Client: How can a binder grip a surface that mixes an exposed strand edge, a patch of hydrophobic side chains and a helix rich in glutamate? The target is a DUF1652 domain-containing protein from Pseudomonas.

Target sequence: MISHLELRHIIEAAFLPMKCICHISADNSMTVQLLDADTREELTVTGIDASTLCTAHAIANFVAELKEEARARHASASPMCRQA

Starting nanobody, numbered sequentially like the target: QVQLVESGGGVVQTGDSLMLSCTVSGHTSSTNALGWFRQTPRKQREFVAAIKWESGIMIYGNSVKGRFTVSRDNAKNMVYLRMNSLKPEDTAVYFCAVVLQPGSSGSSEEYVDYWGQGTQVTVSS

Folding the sequences together gives this model.
Amino acid sequence: MISHLELRHIIEAAFLPMKCICHISADNSMTVQLLDADTREELTVTGIDASTLCTAHAIANFVAELKEEARARHASASPMCRQA
Amino acid sequence: QVQLVESGGGVVQTGDSLMLSCTVSGHTSSTNALGWFRQTPRKQREFVAAIKWESGIMIYGNSVKGRFTVSRDNAKNMVYLRMNSLKPEDTAVYFCAVVLQPGSSGSSEEYVDYWGQGTQVTVSS
């Protein structure tokens, strides 16, 4: 059984080196802010029901999904193709 | 095959609120995300907000957090963008967007499968 404090710690640690600020309200609603220091990109994710993040598998899937959102936005900010 | 029709745009004053709607029609076997992007005359297209269809999780870009709210009506295949505390910087053509492929980003235009025609929002100072 995972407390809200433990869940916040797990999620914030799982995003390193990307900074993650996780806030969980008393009604189990959760907000995650992802900040990429290299790109200055910030995404705010809301509507998360913290009670659904009760297993390592559920947490891992959630983290992977949000990392893909951050990665895709990071890639679009890079002018890699101009070199040719 | 899929059509997106935006509505609700117009000219408003700084500080006003406005709600955009997007109706999704046509054949779609799955939807990963629906969302909103915007285009200003001098800037590249910017992500505004999206909703992940299955989970209902909502994602917001930095420039609109706390002011805009995305929502959906699954029964009508509609997605909405409620825009509060509008600023002149919010002036843009707003596009509804659909991402079909599971596992793809909902916040990057490169994964968008279908775009609407866009609706103009103009915020007067």

Consultant: Backbone groups and charges need partners to replace the water they lose, while hydrophobic groups need a close fit. Here the nanobody's CDR2 and adjoining framework pair with the target strand at E42, T44 and T46, and CDR3 lies along the helix around E69 and R73. All structures and binding outcomes here are computed, not measured.

Client: What about G103→A + S107→E in CDR3? The binder's G103 grazes target E68, while S107 hydrogen-bonds to E69 and R73.

Consultant: The pair is predicted to be very damaging, leaving no reliable pose. A glutamate beside target E69 may be repelled, though the alanine could also contribute.

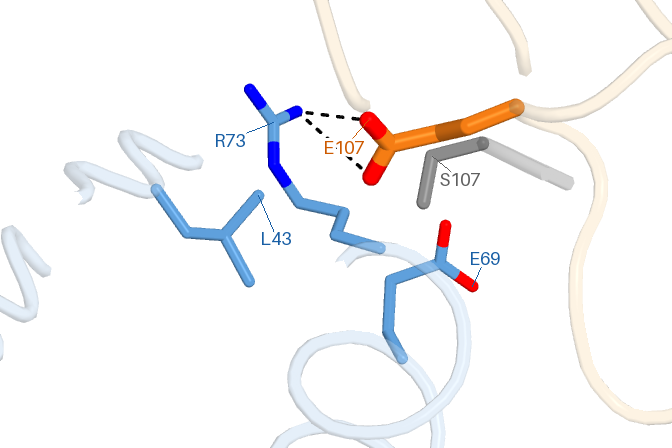
S107→E near target L43, E69 and R73, with old side chains gray, new ones orange and target residues blue. These views use one predicted model apiece and draw its polar contacts as dashes; the text follows the consensus of the predictions, so the two can differ.

Client: Take K52→R + S105→N + S108→G + Y111→R. Binder K52 forms salt bridges with target E65 and E69, S105 hydrogen-bonds to E69, and S108 and Y111 rest against A72.

Consultant: Predicted affinity decreases. Binder R111 gains a salt bridge to E68, but R52 bridges only to E65, N105 bonds to E69 through its backbone, and G108 makes little contact. The losses around E69 and A72 may outweigh the gain.

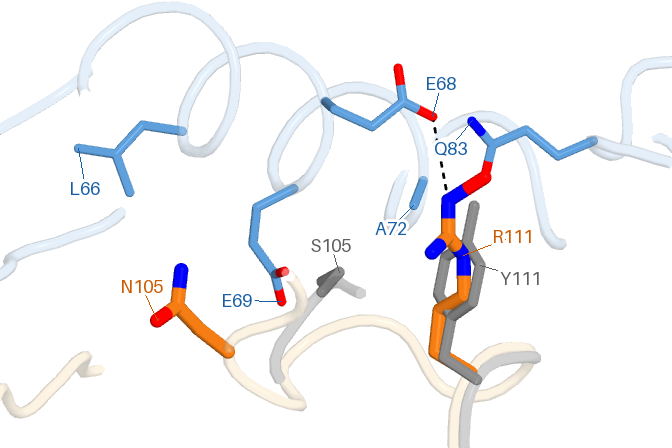
S105→N and Y111→R near target L66, E68, E69 and A72, with the old binder laid onto the new pose.

Client: And S107→G + S108→R, changing the serines that meet target E69, R73 and A72?

Consultant: These are predicted to be tolerated, with little change, so the starting nanobody remains the working design. Binder G107 gives up the serine's hydrogen bonds, while R108 lies against A72, R73 and A75, perhaps compensating.

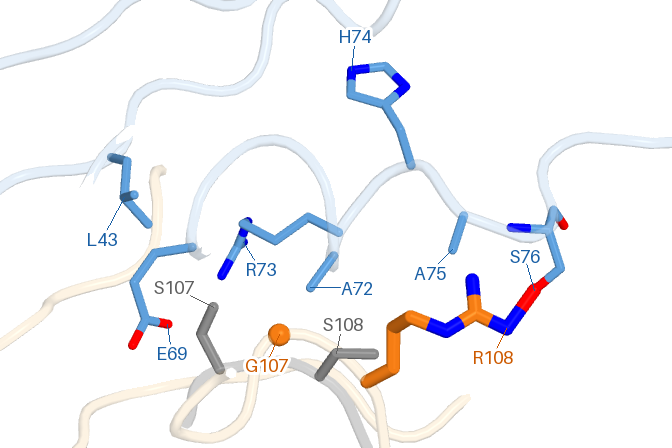
S107→G and S108→R near target E69, A72, R73 and A75.

Client: What of S104→I + G106→E? Binder S104 brushes target E69, and the G106 backbone hydrogen-bonds to it.

Consultant: The modelled interface deteriorates sharply, with no dependable pose. Glycine may permit a close approach to E69 that a larger, acidic residue prevents, although the isoleucine's effect cannot be separated.

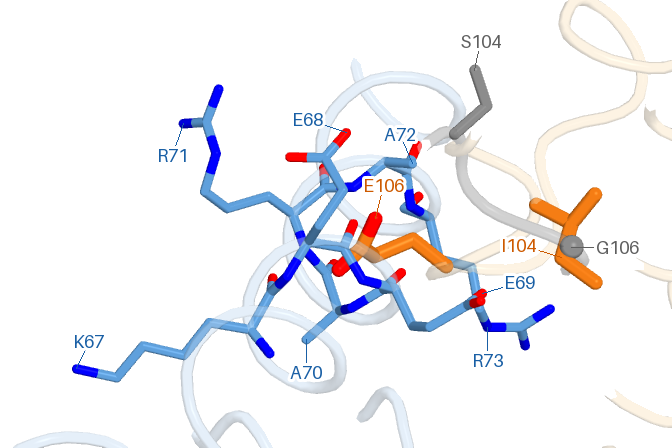
S104→I and G106→E near target E68, E69 and A72, with the variant laid onto the earlier pose.

Client: How does G56→N + S105→F fare? Binder G56 has no consistent contact, and S105 hydrogen-bonds to target E69.

Consultant: Predicted affinity increases, and this becomes the working design. Binder F105 nestles against V45, E65, L66 and E69, with a backbone bond to E69. The binder also gains hydrogen bonds from S104 to E69 and E110 to S76, while K52 loses its E69 bridge. Burying the ring between strand and helix is the likely benefit, since N56 only skims T46, but neither substitution is tested alone.

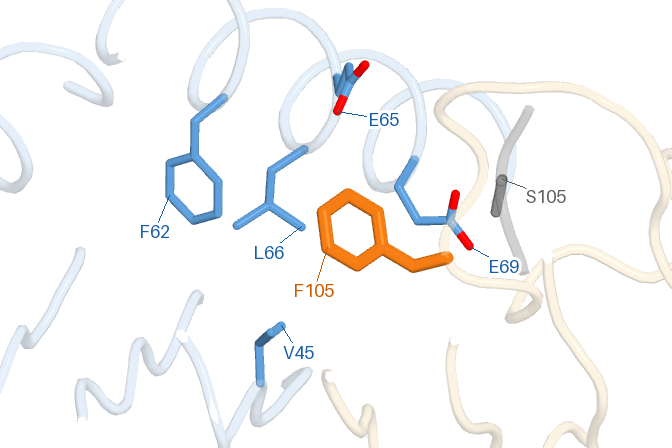
S105→F among target V45, F62, E65, L66 and E69, with the old binder laid onto the new pose.

Client: Consider K52→L + S55→E + E110→A. Binder K52 now only grazes target E65, S55 has no regular partner, and E110 bonds to S76.

Consultant: This variant is predicted to be severely damaging, and no convincing pose emerges. Removing a positive charge and adding a negative one in CDR2 may suit the acidic helix poorly, and alanine cannot make the side-chain bond to S76.

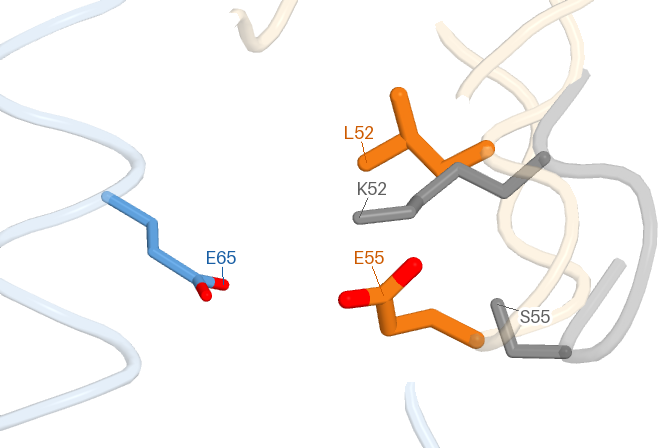
K52→L and S55→E with target E65, the variant laid onto the earlier pose.

Client: What about K52→R + S55→D + I57→L? The first two positions make little or no contact, while binder I57 sits against target I48.

Consultant: Predicted affinity falls steeply. Binder R52 bridges to E65 and L57 touches V45 and I48, while D55 finds no partner and E110 loses its S76 bond. These contacts hardly explain so large a drop.

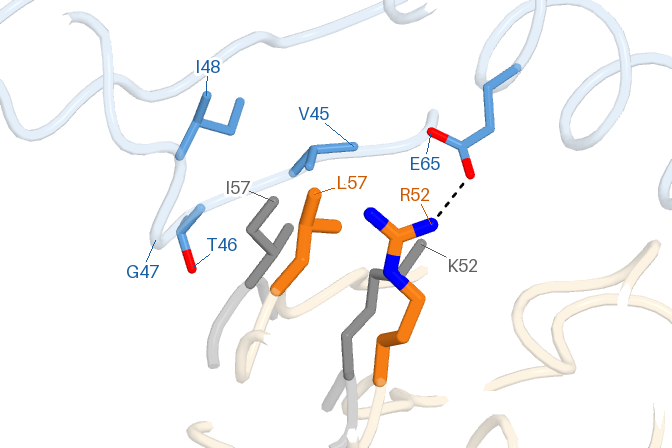
K52→R and I57→L near target V45, I48 and E65.

Client: And I59→Q + G103→H + F105→N? Binder I59 covers target L43 and V45, G103 brushes E65, and F105 lies between strand and helix.

Consultant: The modelled interface deteriorates badly, leaving no credible pose. Polar amides replace both side chains covering V45, which probably removes much of the benefit of burying that patch.

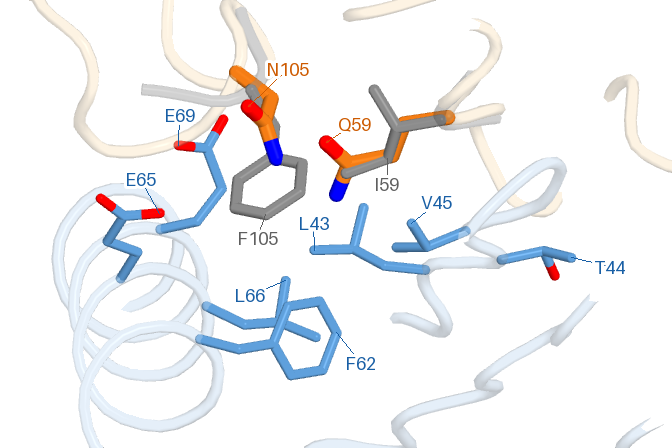
I59→Q and F105→N near target L43, V45 and L66, with the variant laid onto the earlier pose.

Client: Take G103→Q + S104→K + E110→D. Binder G103 skims target E65, S104 bonds to E69, and E110 to S76.

Consultant: Together they are predicted to be damaging. Binder Q103 meets E65 and K104 bridges to E68 instead of bonding to E69, while the shorter D110 scarcely reaches S76. The new contacts apparently fail to repay the lost hydrogen bonds.

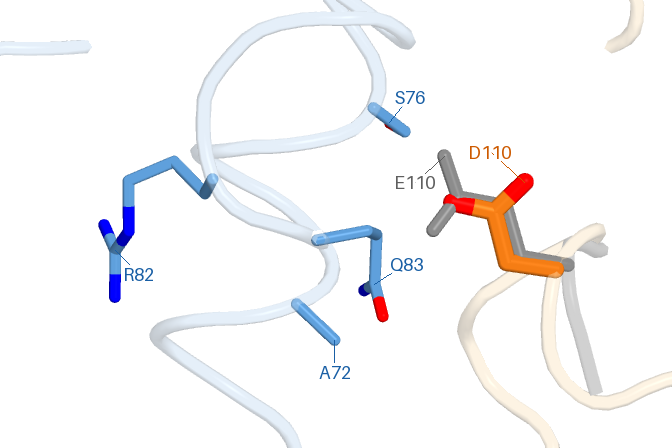
E110→D near target A72 and S76.

Client: What about I59→L + E110→G, altering the binder's contacts with target L43, V45 and S76?

Consultant: Predicted affinity decreases. Binder L59 retains L43 and V45 and adds E69, whereas G110 loses contact. The missing S76 bond is a plausible cause, though leucine's different branching may matter too.

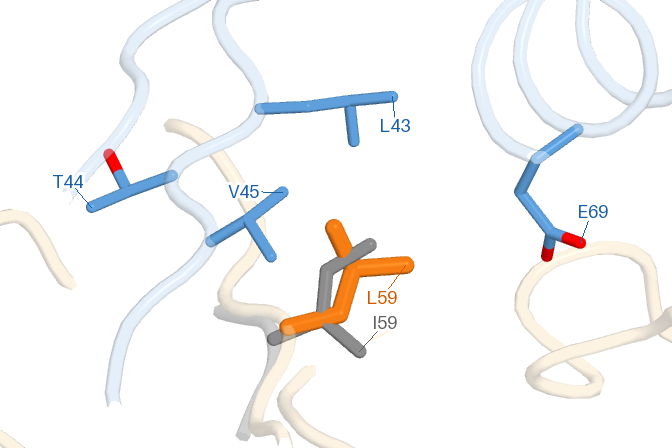
I59→L beside target L43, T44, V45 and E69.

Client: How about S104→D + F105→I + G106→D? All three binder residues hydrogen-bond to target E69, and F105 also contacts V45, E65 and L66.

Consultant: The predicted damage is large, with no trustworthy pose. The aspartates probably repel the helix's glutamates, and isoleucine lacks the ring's broad surface.

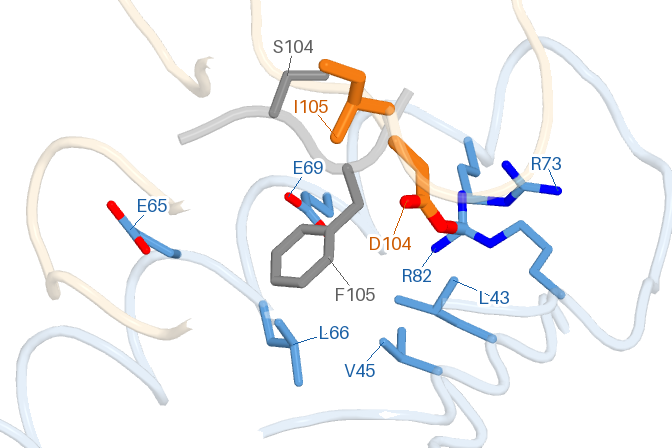
S104→D and F105→I near target V45, E65, L66 and E69.

Client: Consider I57→N + F105→K + S107→W + E110→H. These binder positions touch target I48, the V45 and L66 patch, E69 and R73, and S76, respectively.

Consultant: The modelled interface worsens greatly, and the pose becomes uncertain. Hydrophobic contacts receive polar or charged replacements, and tryptophan may crowd the helix, but no single cause can be isolated.

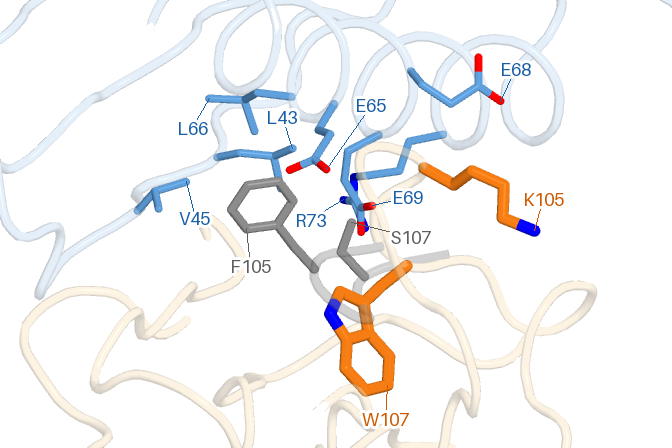
F105→K and S107→W near target V45, L66, E69 and R73, with the variant laid onto the earlier pose.

Client: And T31→I + S108→T + E109→R + Y111→R? Binder T31 and E109 have no steady partners, S108 grazes target E69 and A72, and Y111 rests on A72.

Consultant: The set is predicted to be advantageous and becomes the working design. Binder T108 settles against A72, R111 bridges to E68 and R109 brushes S76, while I31 makes no lasting contact. Added positive charge plausibly suits this acidic helix. However, R111 also appears in an earlier unfavorable variant, so its bridge guarantees nothing.

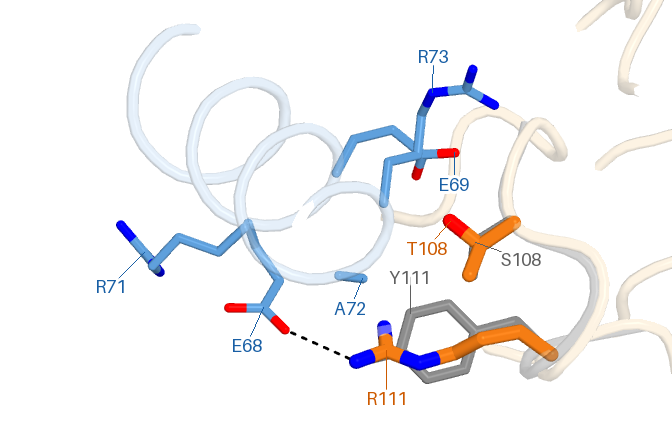
S108→T and Y111→R near target E68, E69, A72 and R73.

Client: What of I59→V + S104→E + F105→I + T108→D? Binder I59 and F105 cover the patch around target V45, S104 bonds to E69, and T108 touches A72.

Consultant: Predicted affinity drops sharply, with no reliable pose. Smaller hydrophobic side chains may leave gaps, while the new acids approach an already negative surface.

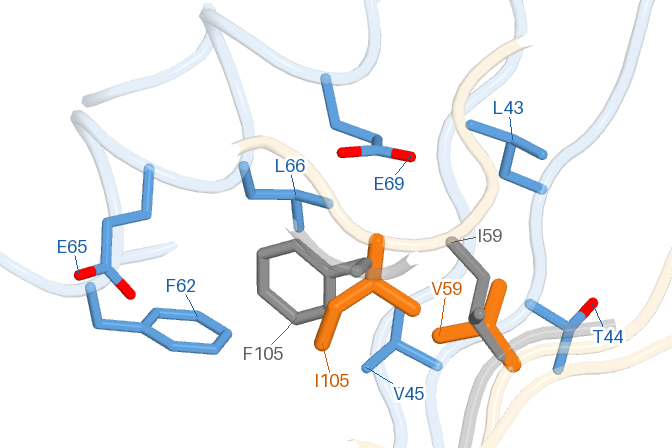
I59→V and F105→I near target L43, V45 and L66, with the variant laid onto the earlier pose.

Client: Take A33→V + W53→R + M58→E. Binder A33 and W53 lack consistent contacts, and M58 pairs its backbone with target T46.

Consultant: The modelled interface improves, making this the working design. Binder E58 keeps the backbone bond, V33 and R53 have no steady partners, and framework F47 trades target R73 for L43. The contacts offer no clear explanation, so the effect may be indirect.

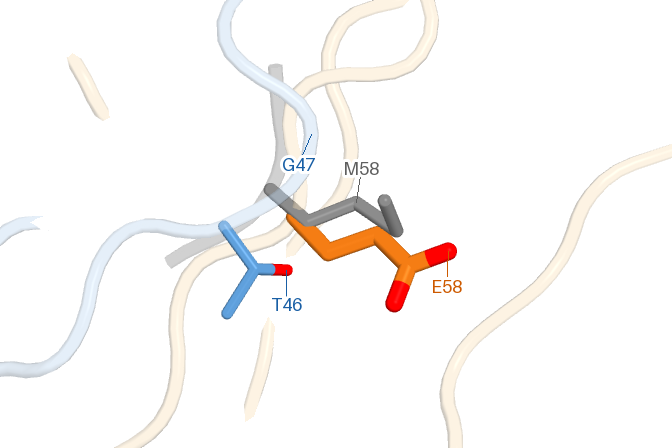
M58→E beside target T46 and G47.

Client: How does S104→D + G106→T + S107→L + E110→Y fare? Binder S104 now grazes target E69, G106 bonds to it, S107 to E69 and R73, and E110 to S76.

Consultant: It is predicted to be highly damaging, and the binder shifts. Its D104, T106 and L107 only skim E65 or L66, Y110 meets A72, F105 loses E69, and R111 loses E68. Larger side chains probably stop the loop from seating against the helix.

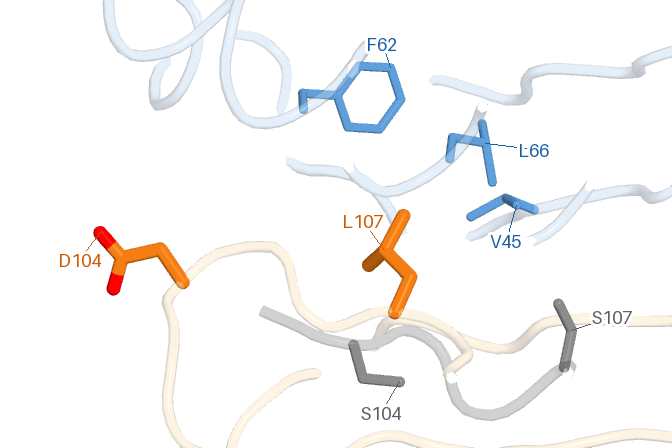
S104→D and S107→L near target V45, F62 and L66, with the old binder laid onto the new pose.

Client: What about E58→S + G103→I + F105→L + R109→S? Binder E58 pairs with target T46, G103 brushes E65, F105 spans V45 and the helix, and R109 now hydrogen-bonds to S76.

Consultant: Predicted affinity decreases greatly. Binder S58 preserves the strand pairing and I103 meets E68, but S109 loses S76 and F47 loses L43. L105 keeps the helix contacts yet misses V45, suggesting that the ring's reach matters.

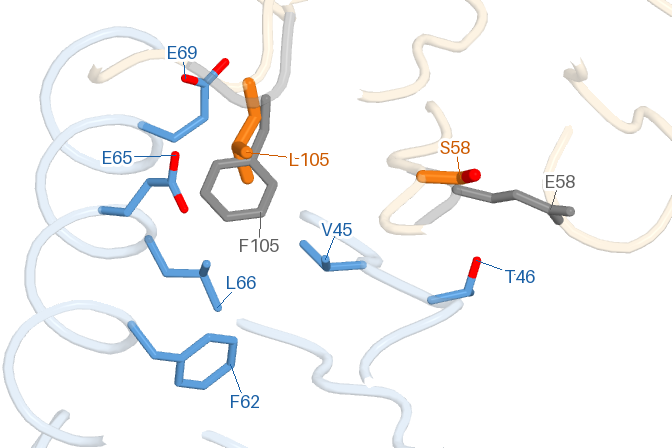
E58→S and F105→L near target V45, T46, L66 and E69.

Client: And F105→N + S107→R + T108→M + E110→H? These binder residues contact the target's V45 and L66 patch, E69 and R73, A72, and S76, respectively.

Consultant: The modelled interface deteriorates heavily and the pose moves. Binder N105, R107 and M108 have no steady contacts, H110 merely skims the helix, and the bonds from G106, R109 and R111 disappear. Extra positive charge apparently cannot make up for a poor fit.

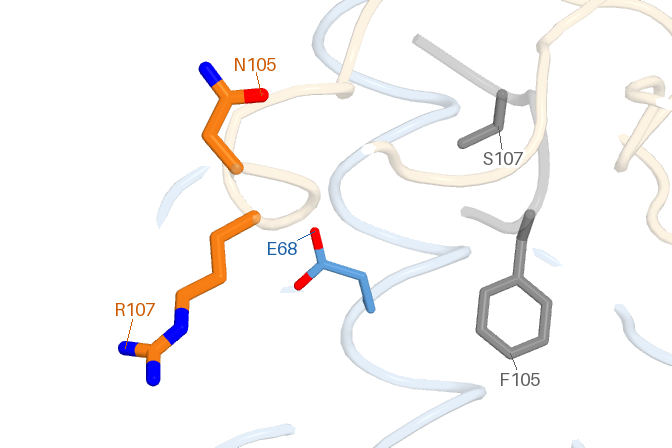
F105→N and S107→R with target E68, the old binder laid onto the new pose.

Client: Which design is best overall, and what does this target want?

Consultant: The best carries T31→I + A33→V + W53→R + G56→N + M58→E + S105→F + S108→T + E109→R + Y111→R. Its interface is confidently modelled and predicted to be far better than the starting one.

Final sequence: QVQLVESGGGVVQTGDSLMLSCTVSGHTSSINVLGWFRQTPRKQREFVAAIKRESNIEIYGNSVKGRFTVSRDNAKNMVYLRMNSLKPEDTAVYFCAVVLQPGSFGSTRERVDYWGQGTQVTVSS

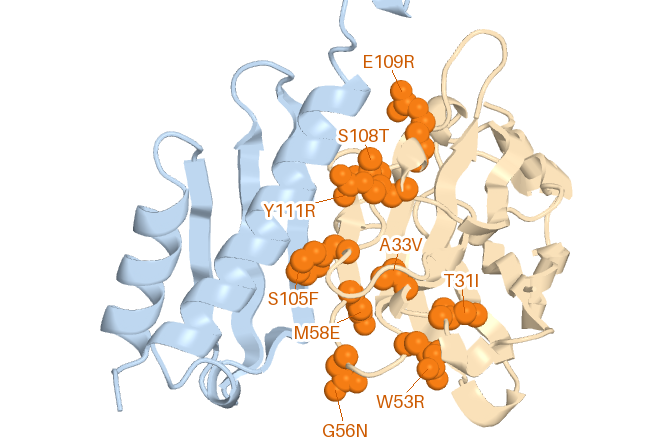
The whole final complex, with the target pale blue, the binder pale orange and changed side chains as orange spheres.

Consultant: The predictions favor pairing the binder's backbone at 58, 60 and 62 with target T46, T44 and E42. Beside that, binder F47, I57 and I59 cover target L43, V45 and I48, and F105 reaches from V45 to L66. Every variant that replaces this phenylalanine fares far worse, although each carries other substitutions.

Along the helix, they favor small residues at binder 103, 104, 106 and 107, with the backbone from 105 to 107 bonding to target E69. Binder T108 suits A72, R109 and E110 hydrogen-bond to S76, and R111 complements E68. They argue against bulky side chains at 106 and 107, new acids from 104 to 108, polar replacements over the hydrophobic patch, and giving up the S76 bonds.